Q: The target is a bacterial nucleotidyltransferase, and the binder is an 88-residue minibinder.

Target sequence: MESAPLTRDVAIARLAAAEPDIRALGVARLALFGSVARDEARPDSDVDVLVQFSPGQKSYGQFIALSELLESLLHRRVELVTTETLSPFLGPRILAEAQNHIVLGG

Starting binder: PPPPKKSFEEMKQEIRNIYELGKNRIRHAKSGIYFLKYHVKDDIDHPGYTEEEKKELNKLADKVAKKLEKRLKKLIKEAKKAGQPLNK

Predicted structure:
């Protein structure tokens, strides 16, 4: 557990620097949401990440590999949510927040 | 109807692989159960599969999810005995 909170700008910078590695795992779009995106994270906060895989690239193996890569880059647990699994009740809010914190665009 | 992104045989293999990839760590067992419930179930609901294929795929997904849930309970019990964190 890191002793200082992860900031939004640091998270974006670290993820953006690893764009080729992230895209190699089949990622089309990636964005932050949640407490890190709002600069409200505590030192032990998970990082909420919204991902859209390229068509035909989604597999459980890719999902695990992506989660582990993101955690290695951020030194935090990552809660990985895909665009396909967003609920009709919370999905629009998550999408609206994530659109302001896009790390990798399509 | 358009073909599904994975053939019937490929989808069966994907479902079986979720157990293999998830069986050894609490974190991967938890995410594997999530992936079965929300990604695989959605992928199976595709008009390119016959009704018999959908029935077989859903049965396999349910079986693997139950198997992984039992495995998860065992992993949690082992981690508690060893005094290890439950997020590994």

What does the site look like?

A: It includes target residues Y60, G61, F63, I64, S67, E68, E71, E84 and T85 in helices, V78 and T82 in strands, and P55, G56, K58, S59 and R77 in loops. Every structure and effect on binding here is computed from a model of the interface, not measured.

Q: What does R27L/F35Q do in the binder's second helix?

A: The starting design has no reliable placement on the target, so what R27 and F35 touch is unknown. The pair is predicted to weaken binding. The mutant cannot be placed with confidence either, leaving the result unexplained.

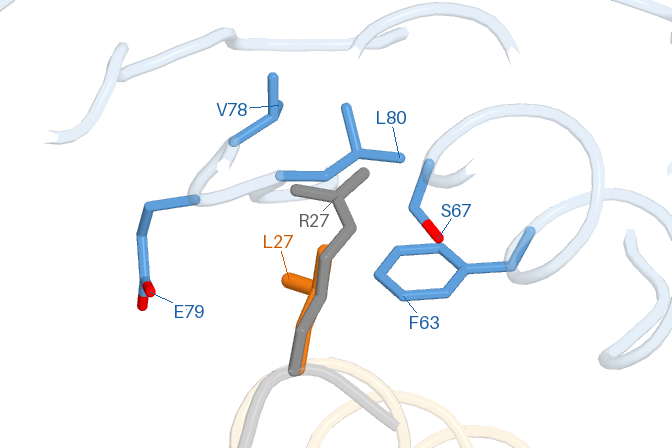
R27L near target F63, S67 and V78, with the old binder overlaid on the new pose, the old side chain gray, the new one orange and target residues blue. Each close-up shows one of several predicted models, with close polar atoms joined by dashes; the text counts only contacts that most of the models share.

Q: And G22M, in the first helix?

A: Giving this glycine a long side chain weakens predicted binding. Contacts are uncertain both before and after.

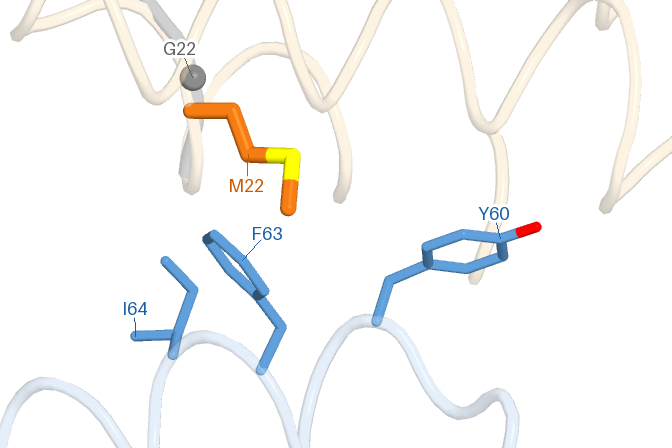
G22M near target Y60, F63 and I64, with the old binder overlaid on the new pose.

Q: What about I18T in that helix?

A: The smaller, more polar threonine leaves predicted binding about the same, and the pose stays unresolved.

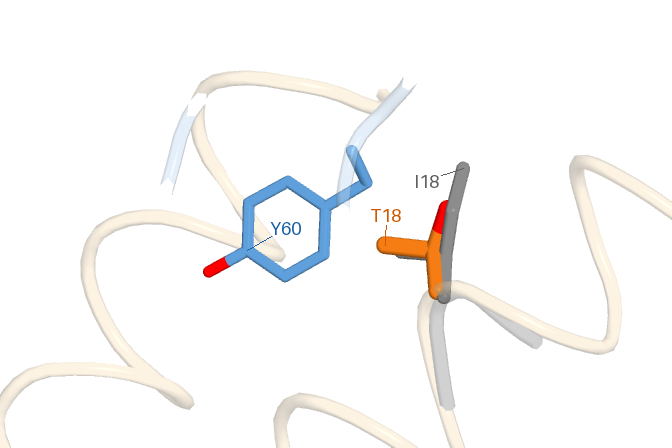
I18T beside target Y60.

Q: How does F35L fare?

A: Trading the ring for a branched hydrophobic side chain makes little predicted difference. There are still no dependable contacts to compare.

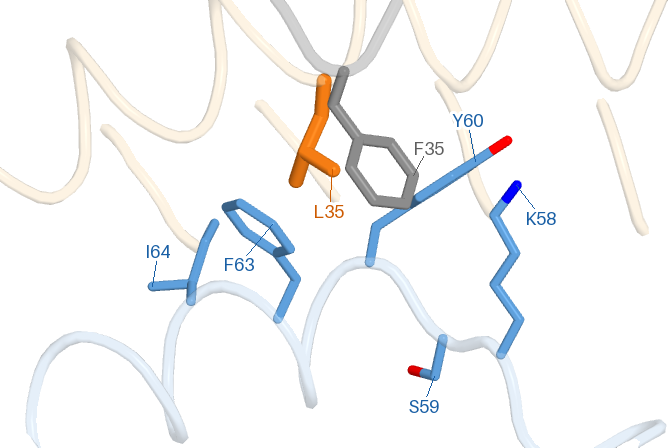
F35L near target K58, S59, Y60 and F63.

Q: And I18Q/R27P?

A: Binding is predicted to weaken. Proline may disturb the second helix, but the pose is uncertain and neither substitution is isolated.

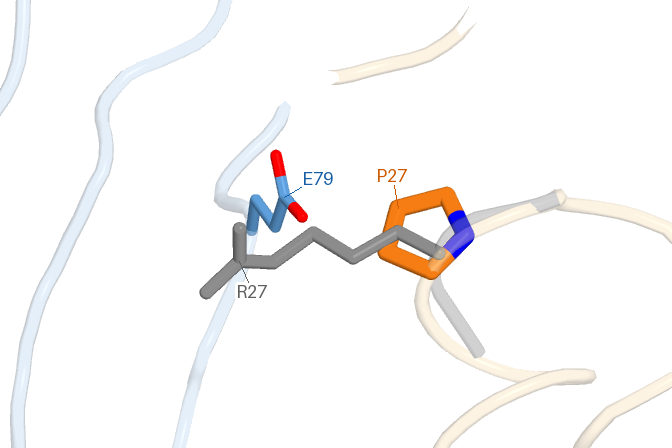
R27P near target E79, with the old binder overlaid on the new pose.

Q: What about I18W/R27M?

A: This mutant adds bulk at 18 and removes a charge at 27, and is predicted to weaken binding. Without a trustworthy pose, the cause stays open.

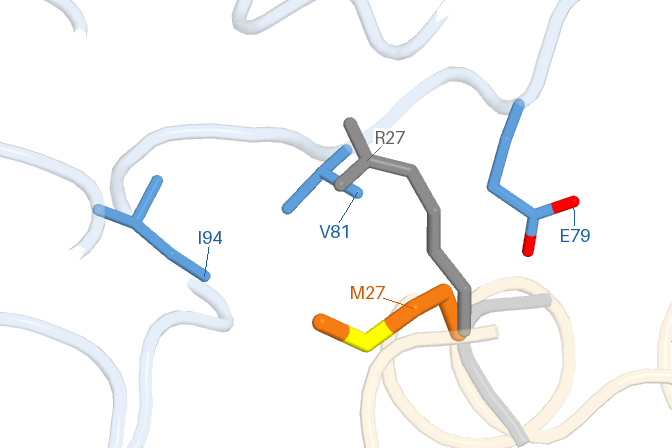
R27M near target E79, V81 and I94, with the old binder overlaid on the new pose.

Q: What does F35M do?

A: Flexible methionine in place of the ring weakens predicted binding. No reliable contacts show why it fares differently from leucine.

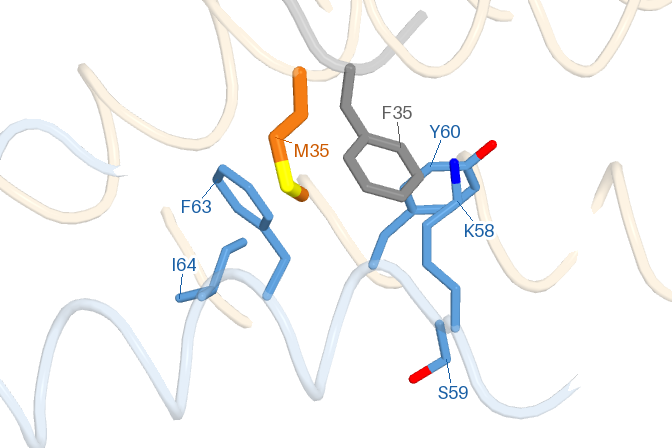
F35M near target K58, S59, Y60 and F63.

Q: And I18L/D43A?

A: Reshaping residue 18 while removing an acid from the second helix is predicted to weaken binding, again with no settled pose. The starting design remains the current lead.

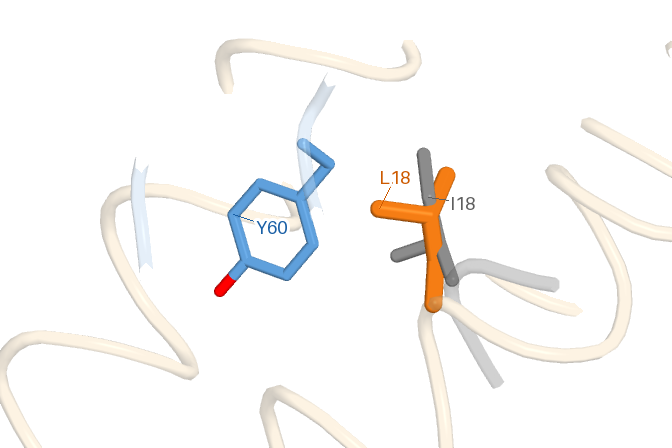
I18L beside target Y60.

Q: What about H39D, in the second helix?

A: The histidine's contacts are unknown. The substitution is predicted to strengthen binding, and this mutant becomes the current lead. The binder now has a well-defined pose. Its D39 forms a salt bridge and a backbone hydrogen bond with target K58, hydrogen-bonds to target T82, and rests against both. Pairing a short carboxylate with a lysine and a hydroxyl probably outweighs the repulsion from target E84, which it also touches.

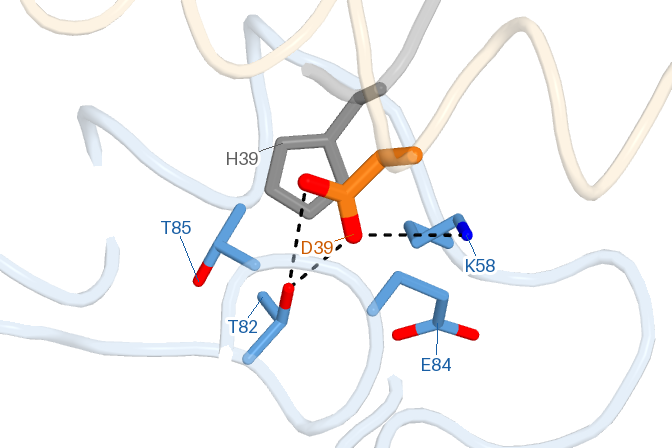
H39D among target K58, T82, E84 and T85.

Q: How does K5D fare?

A: K5 sits in a loop near the binder's N-terminus, against target G56. Reversing its charge strengthens predicted binding, so K5D joins H39D in the current lead. D5 touches target P55 and G56 and hydrogen-bonds to the G56 backbone. Aspartate can accept a hydrogen bond where lysine's side chain cannot, which may explain the gain even though binder D39 loses its backbone bond to target K58.

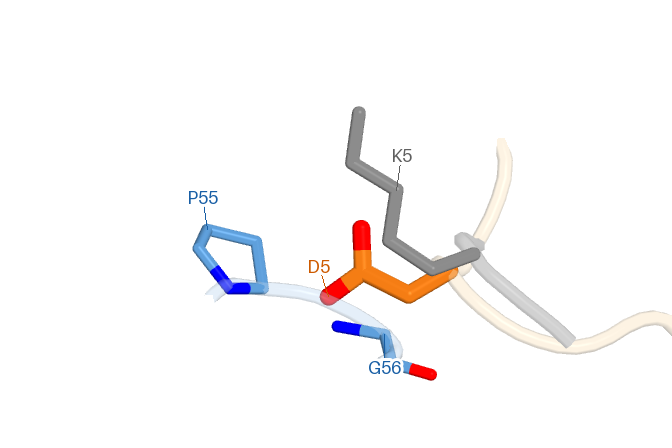
K5D beside target P55 and G56.

Q: And Y38Q?

A: Y38, in the second helix, only grazes target T85. The mutant is predicted to weaken binding and is set aside. Q38 makes no lasting contact, and binder D5 loses its hold on target P55 and G56, although binder R25 gains a salt bridge to target E71. The tyrosine may therefore matter indirectly, by helping to position the binder.

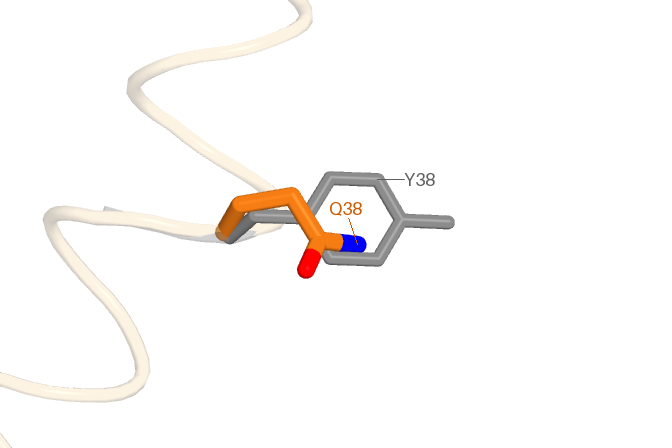
Y38Q, with the old binder overlaid on the new pose and no target residue near enough to draw.

Q: What does F35Y do?

A: F35 nestles against target K58, S59, Y60 and F63. Adding a hydroxyl is predicted to weaken binding. Y35 keeps the same neighbours, and the shifts elsewhere look harmless, including a new salt bridge from binder R25 to target E68. The contacts do not explain the loss, though burying a polar group could be costly.

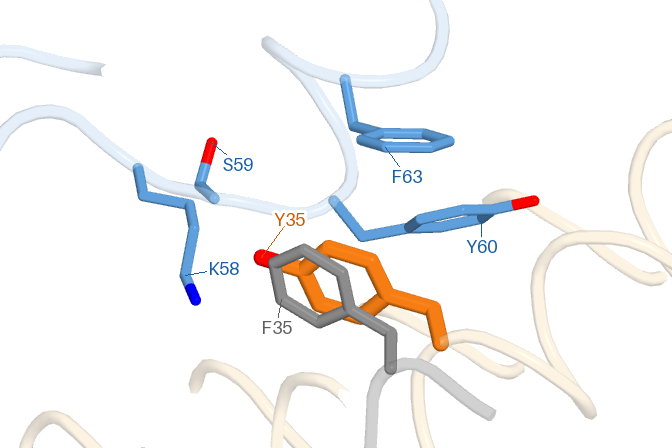
F35Y against target K58, S59, Y60 and F63.

Q: What about K6R/Y34L?

A: Loop residue K6 hydrogen-bonds to the backbone of target K58, while Y34 in the second helix lies against target T85. Together the substitutions are predicted to strengthen binding greatly, and both enter the current lead. R6 keeps the backbone bond, L34 only brushes T85, and binder D5 loses contact with target P55. These small changes do not account for so large a gain, and neither substitution can be credited alone.

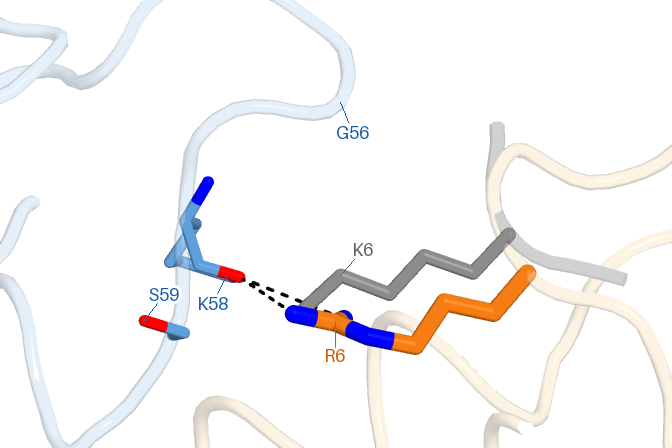
K6R near target G56, K58 and S59.

Q: And L21F/D39N?

A: L21, in the first helix, touches target Y60, and D39 links target K58 and T82. Predicted binding weakens. F21 reaches target G61 as well as Y60, while N39 keeps the T82 hydrogen bond but loses the K58 salt bridge. The missing charge is a plausible cause, though the larger residue at 21 could contribute.

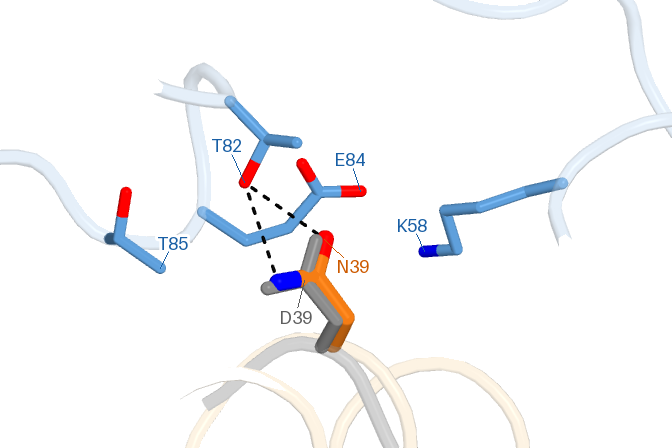
D39N among target K58, T82, E84 and T85.

Q: How does D39W fare?

A: In the current lead, D39 has both its salt bridge to target K58 and its hydrogen bond to target T82. Tryptophan is predicted to weaken binding sharply. It lies against target K58, S59 and E84 but makes neither polar link. Its bulk also seems to displace its neighbours: binder F35 trades target K58 and S59 for T82 and T85, and binder Y38 loses contact with T85.

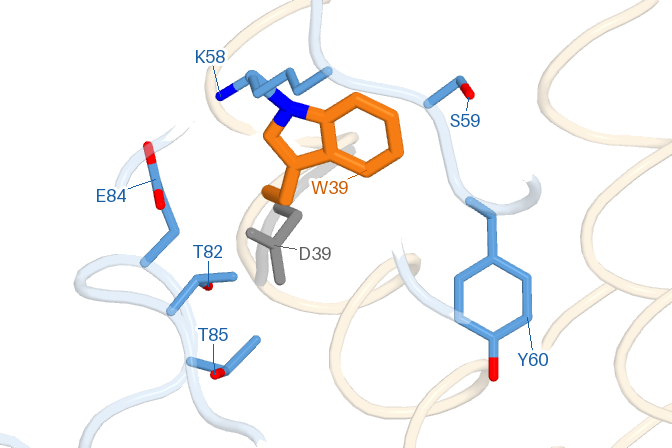
D39W among target K58, S59, T82 and E84.

Q: What about R25K?

A: R25, in the loop between the first two helices, forms a salt bridge with target E68. Predicted binding is essentially unchanged, and the current lead keeps arginine. K25 finds no steady partner, which suggests that this bridge contributes little.

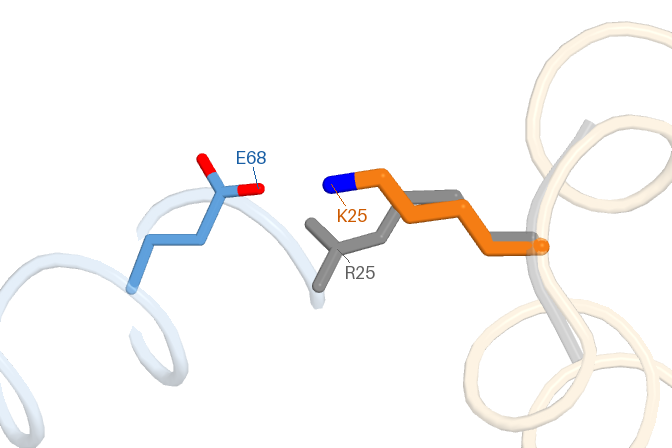
R25K near target E68.

Q: And E69K?

A: E69 sits in the binder's third helix and makes no persistent target contact. The charge reversal leaves predicted binding about level and is not kept. K69 has no steady contact either, as expected for a position outside the interface.

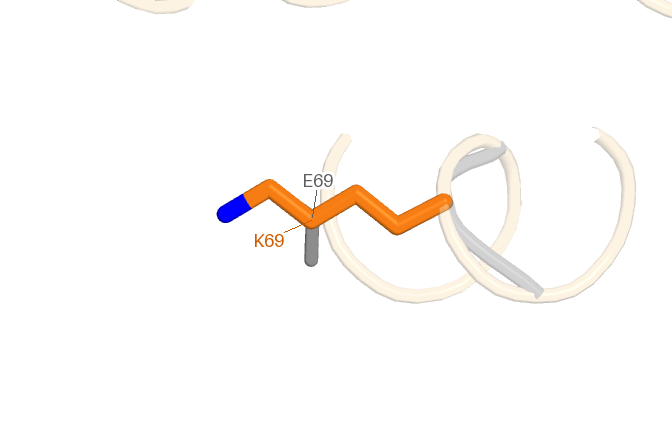
E69K, with no target residue near enough to draw.

Q: What does D39L do?

A: It replaces the aspartate linking target K58 and T82 with a nonpolar side chain of similar shape. A large weakening of binding is predicted. L39 touches target K58 and E84 without either polar link, and binder D42 no longer rests against E84. Since leucine is much smaller than tryptophan, lost polar chemistry probably explains both results better than bulk alone.

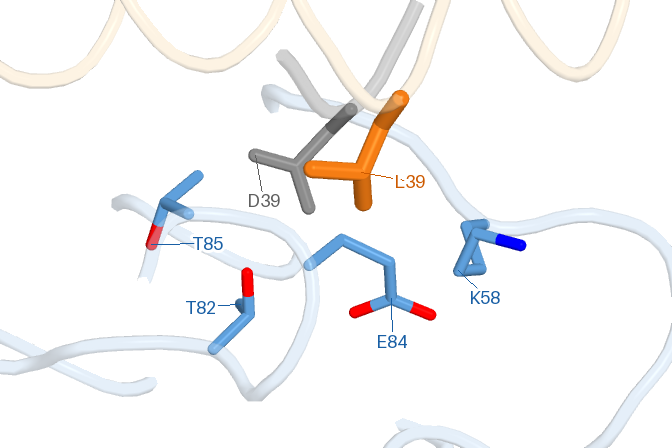
D39L among target K58, T82, E84 and T85.

Q: And R27W?

A: R27 hydrogen-bonds to target S67, forms a salt bridge with target E71, and lies against target R77 despite their like charges. The substitution is predicted to weaken binding. W27 merely rests against S67, so the ring apparently cannot make up for the lost polar interactions.

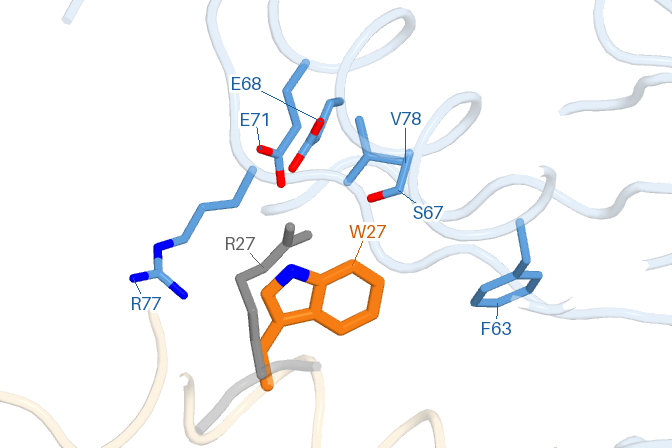
R27W near target S67, E71 and R77.

Q: Which design comes out best overall?

A: The one carrying K5D/K6R/Y34L/H39D. It is predicted to bind far more strongly than the start, and its interface is modelled with confidence.

Its sequence: PPPPDRSFEEMKQEIRNIYELGKNRIRHAKSGILFLKYDVKDDIDHPGYTEEEKKELNKLADKVAKKLEKRLKKLIKEAKKAGQPLNK

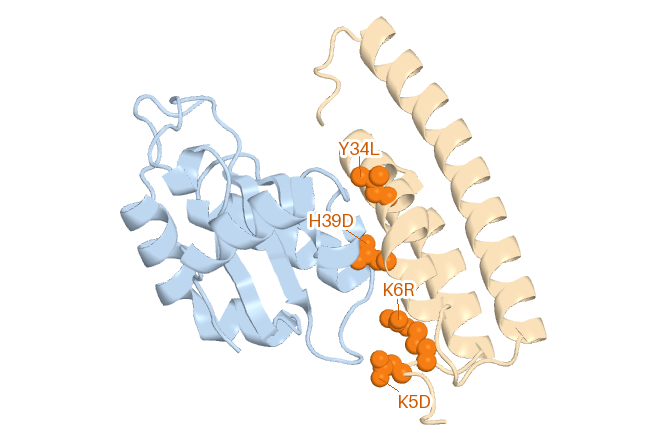
The final complex, with the target pale blue, the binder pale orange and the side chains that differ from the start as orange spheres.

Q: What does this target want from a binder?

A: The predictions most clearly favour aspartate at binder position 39, engaging target K58 and T82, with binder D43 also pairing with K58. They favour phenylalanine at 35 against target Y60 and F63, though leucine is tolerated in the starting design. At 27 they prefer arginine, which reaches target S67 and E71. Binder I18, L21 and S31 also gather around target Y60.

In the binder's N-terminal loop, the preferred pattern is a hydrogen-bond acceptor at 5 and a donor at 6, both facing the target backbone. R6 and L34 are supported only as a pair, and Y38 is worth keeping despite its modest contact.

Above all, the predictions argue against hydrophobic residues at 39. They also disfavour tyrosine or methionine at 35, tryptophan at 27 and methionine at 22.